Client: The target is SseB protein N-terminal domain-containing protein: MTDLAPQTPIETLLKAAMDGAVPIRAFMEAFVASEVVLLTGSLVTPDGSGFDPLLFDKQGTLHVAVFTDPSRVGTYSQQAEHQIRWLMLDVLRRVPGGYGVVINPGTPLGFEISPSGVGEILKDFAQG

The starting antibody Fv, numbered sequentially along each chain, is: VH: EVQLVESGGGLVKPGGSLRLSCAASGFNLIDSDMHWVRQAPGKGLEWVSSIFGYGGYAYYADSVKGRFTISRDNSGNSLFLQMNSLRVEDTAVYYCARDQWTIKRKKPPEAKNNWGQGTLVTVSS VL: QSVLTQTPSASGTPGQRVTISCSGSRSDISLDNAYWFQQFPGAAPQLLIYRADKRPSGVPARFSGSKSDTSASLAISGLRSEDEAHYYCAATGLFFNVWVFGGGTKVTVL

Consultant: Every structure and binding outcome here is a computed prediction, and nothing is measured.

Client: What do F to N at position 52 and Y to L at position 57 do in HC?

Consultant: They are predicted to weaken binding. Neither this CDR-H2 variant nor the start docks reliably, so contacts cannot say why. The start remains the current lead.

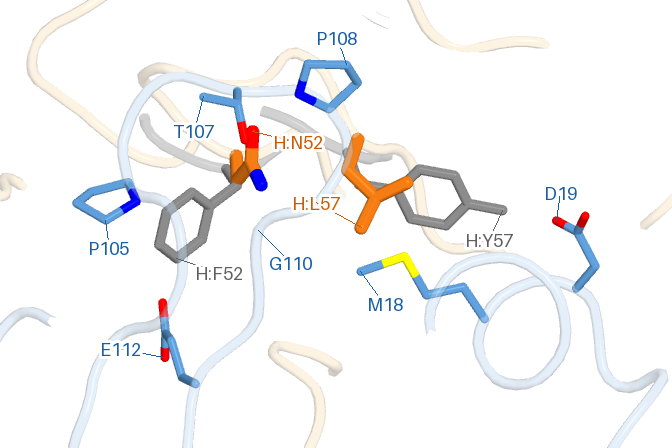
HC F to N at position 52 and Y to L at position 57 near target M18, P105 and G110, with old side chains gray, new ones orange and target residues blue. Here and below, any dashes link polar atoms that lie close in one sampled model; a bond that most other predictions lack is treated as absent in the text.

Client: And HC K to V at position 104?

Consultant: This CDR-H3 substitution is predicted to be deleterious, again with no dependable pose to explain it.

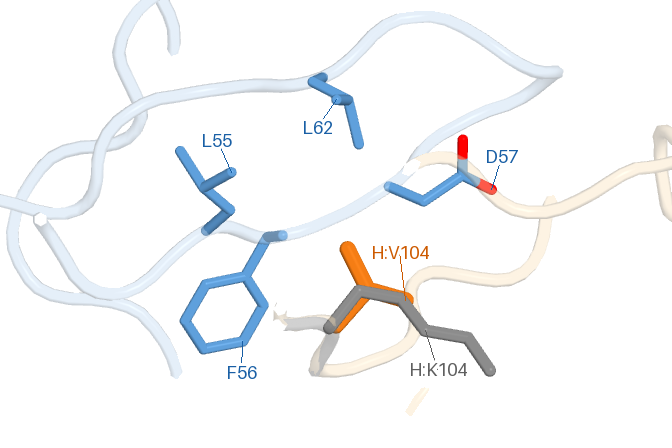
HC K to V at position 104, with target L55, F56, D57 and L62.

Client: What about HC G to S at position 56 with Y to F at position 57?

Consultant: Predicted binding weakens. The placement stays uncertain, leaving the cause open.

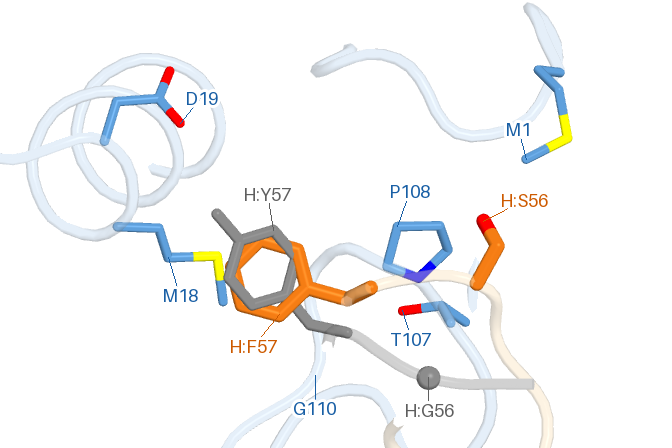
HC G to S at position 56 and Y to F at position 57, near target M18, P108 and G110.

Client: HC Y to W at position 54?

Consultant: The modelled interface improves greatly, and this becomes the current lead. A credible pose emerges, with HC W54 in CDR-H2 resting against target F56 and the loop residues P105, G106 and T107. The broader ring probably covers this uncharged surface better.

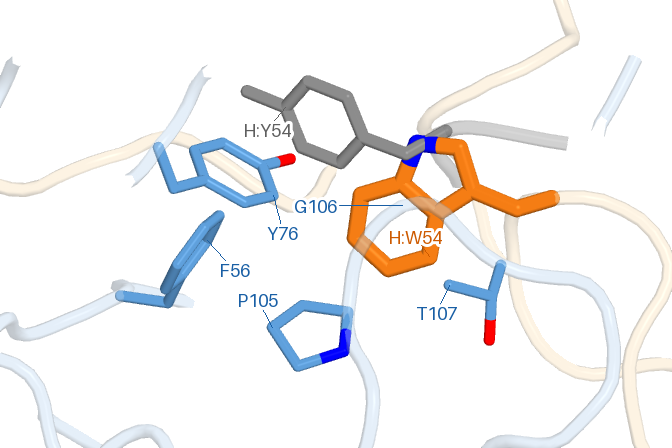
HC Y to W at position 54, with target F56, P105, G106 and T107.

Client: Take HC K to M at position 104 with LC N to Y at position 97.

Consultant: The pair is predicted to be strongly deleterious. HC M104 keeps the backbone hydrogen bond to target L55 but loses lysine's packing on target L55 and L62. LC Y97 in CDR-L3 makes far more contact than asparagine, hydrogen bonding to target H63, I113 and S114, while HC W54 loses target T107. These mixed changes do not explain so large a drop.

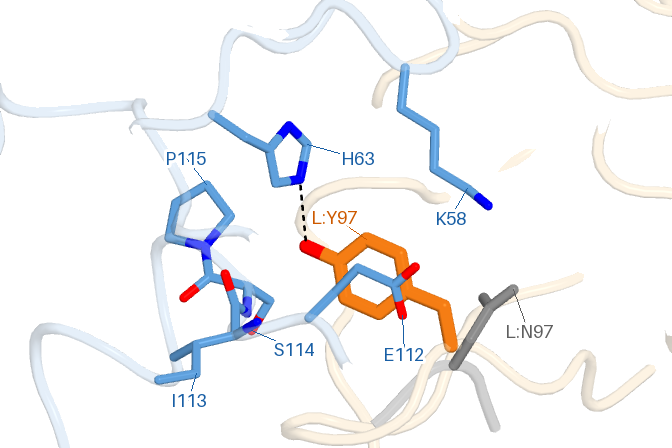
LC N to Y at position 97, with target K58, H63, E112 and S114.

Client: How about HC P to V at position 109 and LC L to P at position 94?

Consultant: The modelled interface deteriorates sharply, and the pose becomes unreliable. In the current lead, HC P109 touches target D57, and the LC L94 backbone hydrogen bonds to target S114. Proline lacks an amide hydrogen and restricts the backbone, but either substitution could be responsible.

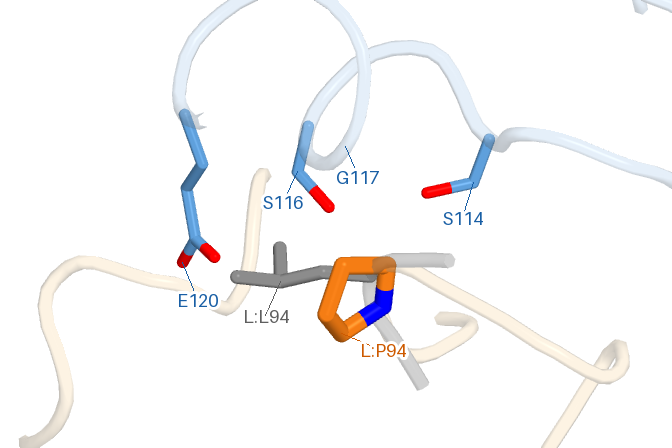
LC L to P at position 94, with target S114, S116, G117 and E120.

Client: HC K to S at position 112, together with LC Y to R at position 50?

Consultant: Binding is predicted to weaken greatly. HC K112 only grazes target Q59, and serine makes no lasting contact. The framework residue LC Y50 lies against target Q59 and G60, whereas arginine offers a hydrogen bond to the Q59 backbone. Lost ring packing may matter, as may the contacts HC F52 and W54 shed.

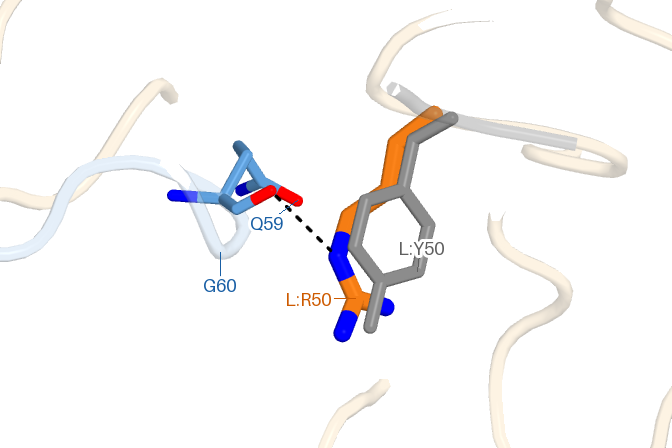
LC Y to R at position 50, with target Q59 and G60.

Client: What does HC Y to R at position 57 do?

Consultant: It is predicted to be highly deleterious. Tyrosine leans on target M18, while the arginine variant has no trustworthy pose. A charge probably suits that nonpolar neighbor poorly.

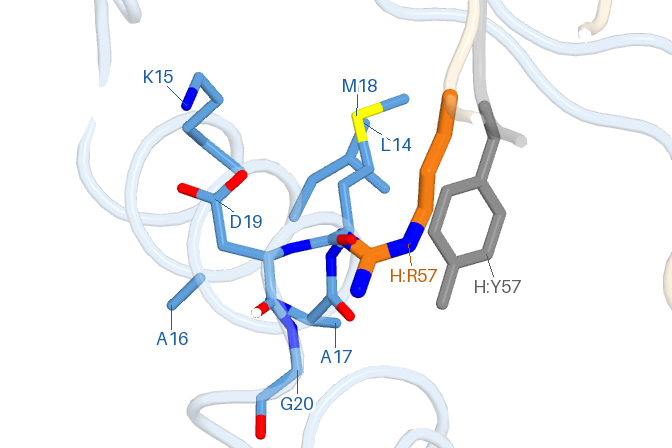
HC Y to R at position 57, with the variant laid onto the earlier design's pose near target L14, M18 and D19.

Client: And D to Q at both HC position 33 and LC position 32?

Consultant: The modelled interface deteriorates markedly. HC D33 in CDR-H1 loses its salt bridge to target K58, and LC D32 in CDR-L1 loses its hydrogen bond to target S116. Glutamine may ease repulsion from target E112 at the HC site, but it replaces neither bond.

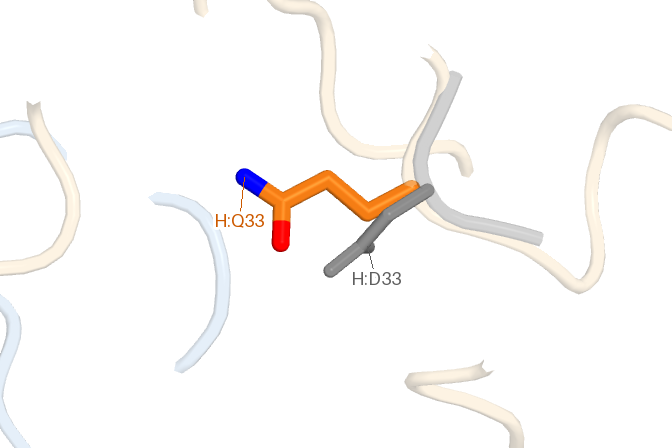
HC D to Q at position 33, with the old binder laid onto the new pose and no target residue near enough to draw.

Client: Consider HC Y to M at position 57 with K to V at position 104.

Consultant: Together they are predicted to strengthen binding, giving a new current lead. HC M57 keeps target M18, adds target F111 and forms a backbone hydrogen bond with target G110. HC V104 retains its backbone bond to target L55 and trades packing on target L62 for F56 and D57. Flexible methionine and strand-favoring valine plausibly suit these sites, though credit cannot be divided. Valine alone is unfavorable in the starting design, so context may matter.

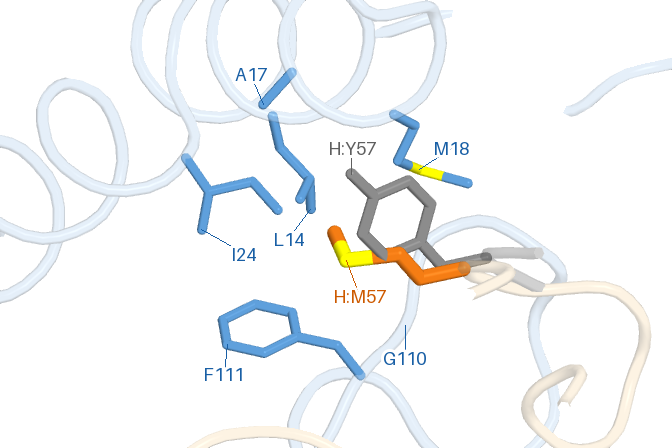
HC Y to M at position 57, with target L14, M18, G110 and F111.

Client: What of HC W to F at position 54 with LC L to P at position 94?

Consultant: A large loss of binding is predicted. The smaller HC ring gains target F56 and V102 but gives up T107. LC P94 keeps some backbone bonding yet loses the backbone-to-backbone bond with target S114 and packing on target S116 and E120. Both variants with this proline fare badly, although neither isolates it.

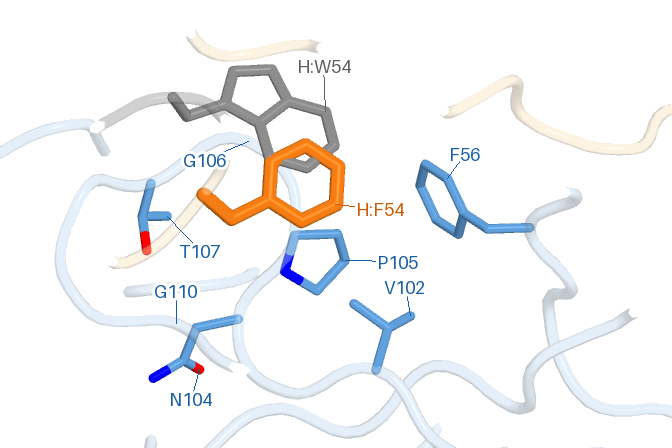
HC W to F at position 54, with target F56, V102, P105 and T107.

Client: HC D to E at position 99, plus LC R to T at position 51?

Consultant: This pair is predicted to be beneficial and joins the current lead. HC E99 in CDR-H3 exchanges a hydrogen bond to target Q59 for a salt bridge to target K58, probably through its longer reach. LC T51 in CDR-L2 bonds to the backbone of target Q59, where arginine uses G60, and LC Y35 gains a bond to target Q59. Either substitution may contribute.

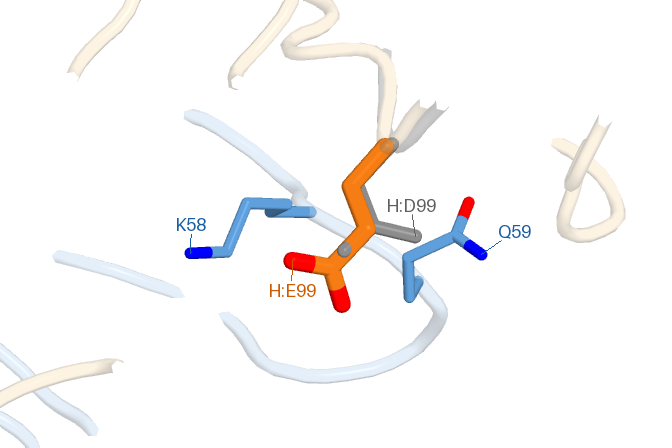
HC D to E at position 99, with target K58 and Q59.

Client: What about HC D to V at position 33 and G to I at position 56?

Consultant: They are predicted to weaken binding severely. Valine cannot keep the salt bridge to target K58. Glycine merely brushes the target, while isoleucine reaches target L4, and neighboring HC F52 and M57 lose target V102 and F111, respectively. Lost charge and added bulk are both plausible causes.

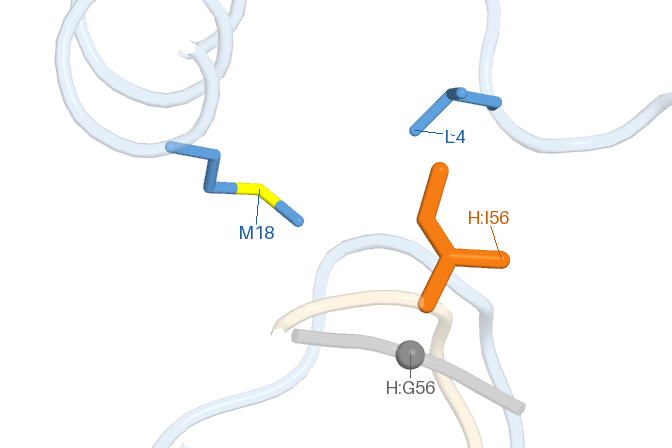
HC G to I at position 56, with the old binder laid onto the new pose near target L4 and M18.

Client: HC T to V at position 102 with I to P at position 103?

Consultant: The predicted effect is neutral, so the current lead stands. HC V102 preserves the backbone bond to target D57. HC P103 keeps only target F56, dropping L54, Y76 and Q79, which suggests that this wider packing is dispensable or offset.

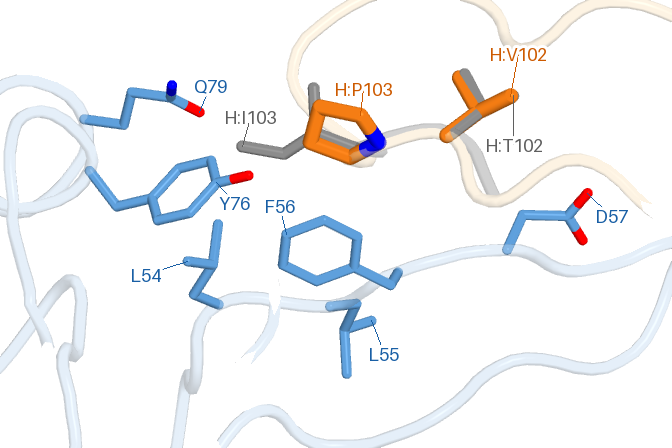
HC T to V at position 102 and I to P at position 103, with target L54, F56, D57 and Y76.

Client: And LC F to L at position 95?

Consultant: Predicted binding is essentially unchanged, and phenylalanine stays. Leucine keeps target I121 but loses target G117, E120 and the backbone bonds to S114. New contacts from LC S30 and L94 to target S116 may compensate.

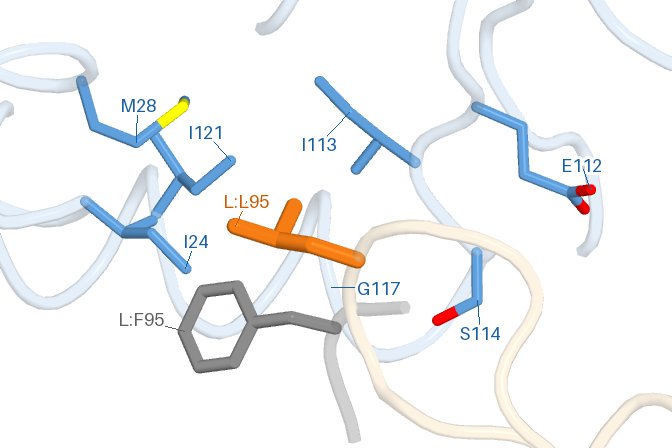
LC F to L at position 95, with target S114, G117 and I121.

Client: LC S to V at position 30?

Consultant: It is predicted to be neutral and is not kept. Valine sits against target S116, which serine hardly reaches, while LC Y35 loses its bond to target Q59, perhaps an even trade.

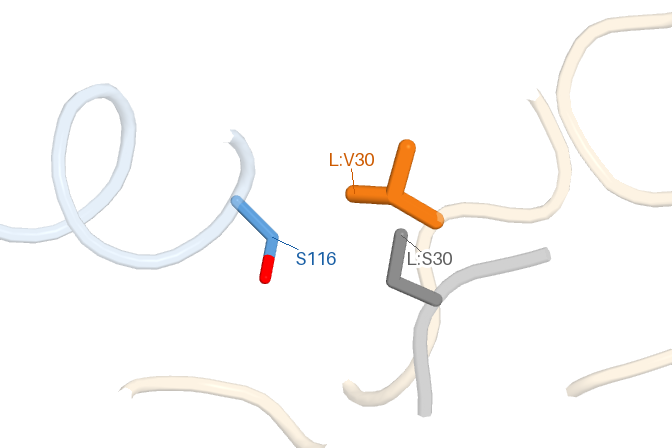
LC S to V at position 30, with target S116.

Client: How do HC E to R at position 99 and R to H at position 105 fare?

Consultant: The modelled interface deteriorates drastically, leaving no reliable pose. HC R105 only skims target Q79, whereas HC E99 pairs with target K58. Reversing that charge is the likelier cause, though it is not tested alone.

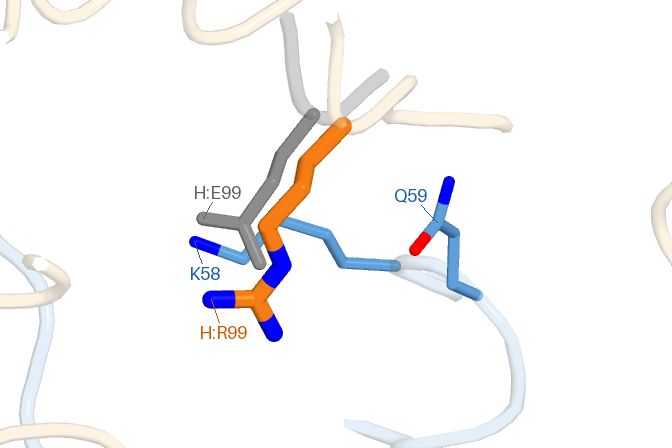
HC E to R at position 99, with target K58 and Q59.

Client: Which design comes out best overall?

Consultant: The one with HC W54, M57, E99 and V104 and LC T51, predicted to bind far better than the start, with a confidently modelled interface: VH: EVQLVESGGGLVKPGGSLRLSCAASGFNLIDSDMHWVRQAPGKGLEWVSSIFGWGGMAYYADSVKGRFTISRDNSGNSLFLQMNSLRVEDTAVYYCAREQWTIVRKKPPEAKNNWGQGTLVTVSS VL: QSVLTQTPSASGTPGQRVTISCSGSRSDISLDNAYWFQQFPGAAPQLLIYTADKRPSGVPARFSGSKSDTSASLAISGLRSEDEAHYYCAATGLFFNVWVFGGGTKVTVL

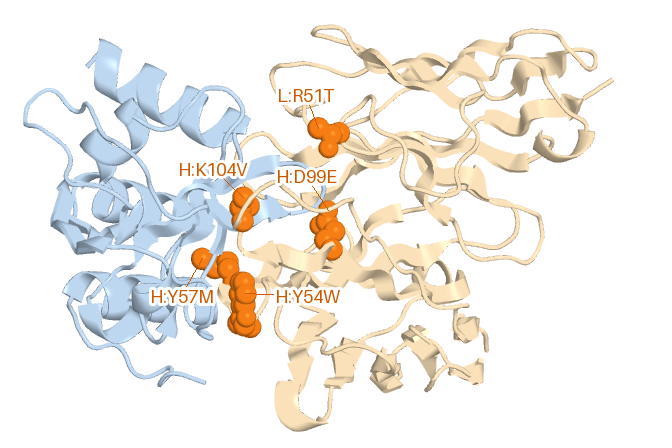
The final complex, with the target pale blue, the binder pale orange and side chains differing from the start as orange spheres.

Client: What does this target want from a binder?

Consultant: The predictions favor tryptophan at HC position 54 over the target's P105 to T107 loop, the one gain traced to a single substitution. They also favor an uncharged side chain such as HC M57 beside target M18 and F111, and acids at HC positions 33 and 99 around target K58.

CDR-H3 pairs its backbone with target L55 and D57 through HC V104 and T102, while HC W101 covers target F56, H63 and V102. LC Y35, Y50 and T51 surround target Q59, and LC L94, F95 and F96 supply backbone bonds and nonpolar packing around target S114 to I121, I24 and M28. LC positions 30 and 95 and HC positions 102 and 103 tolerate the changes tried.

The predictions argue against arginine at HC position 57. Less certainly, since these come in pairs, they disfavor losing the acids near target K58, proline at LC position 94, arginine at LC position 50, and extra bulk at HC position 56 or LC position 97.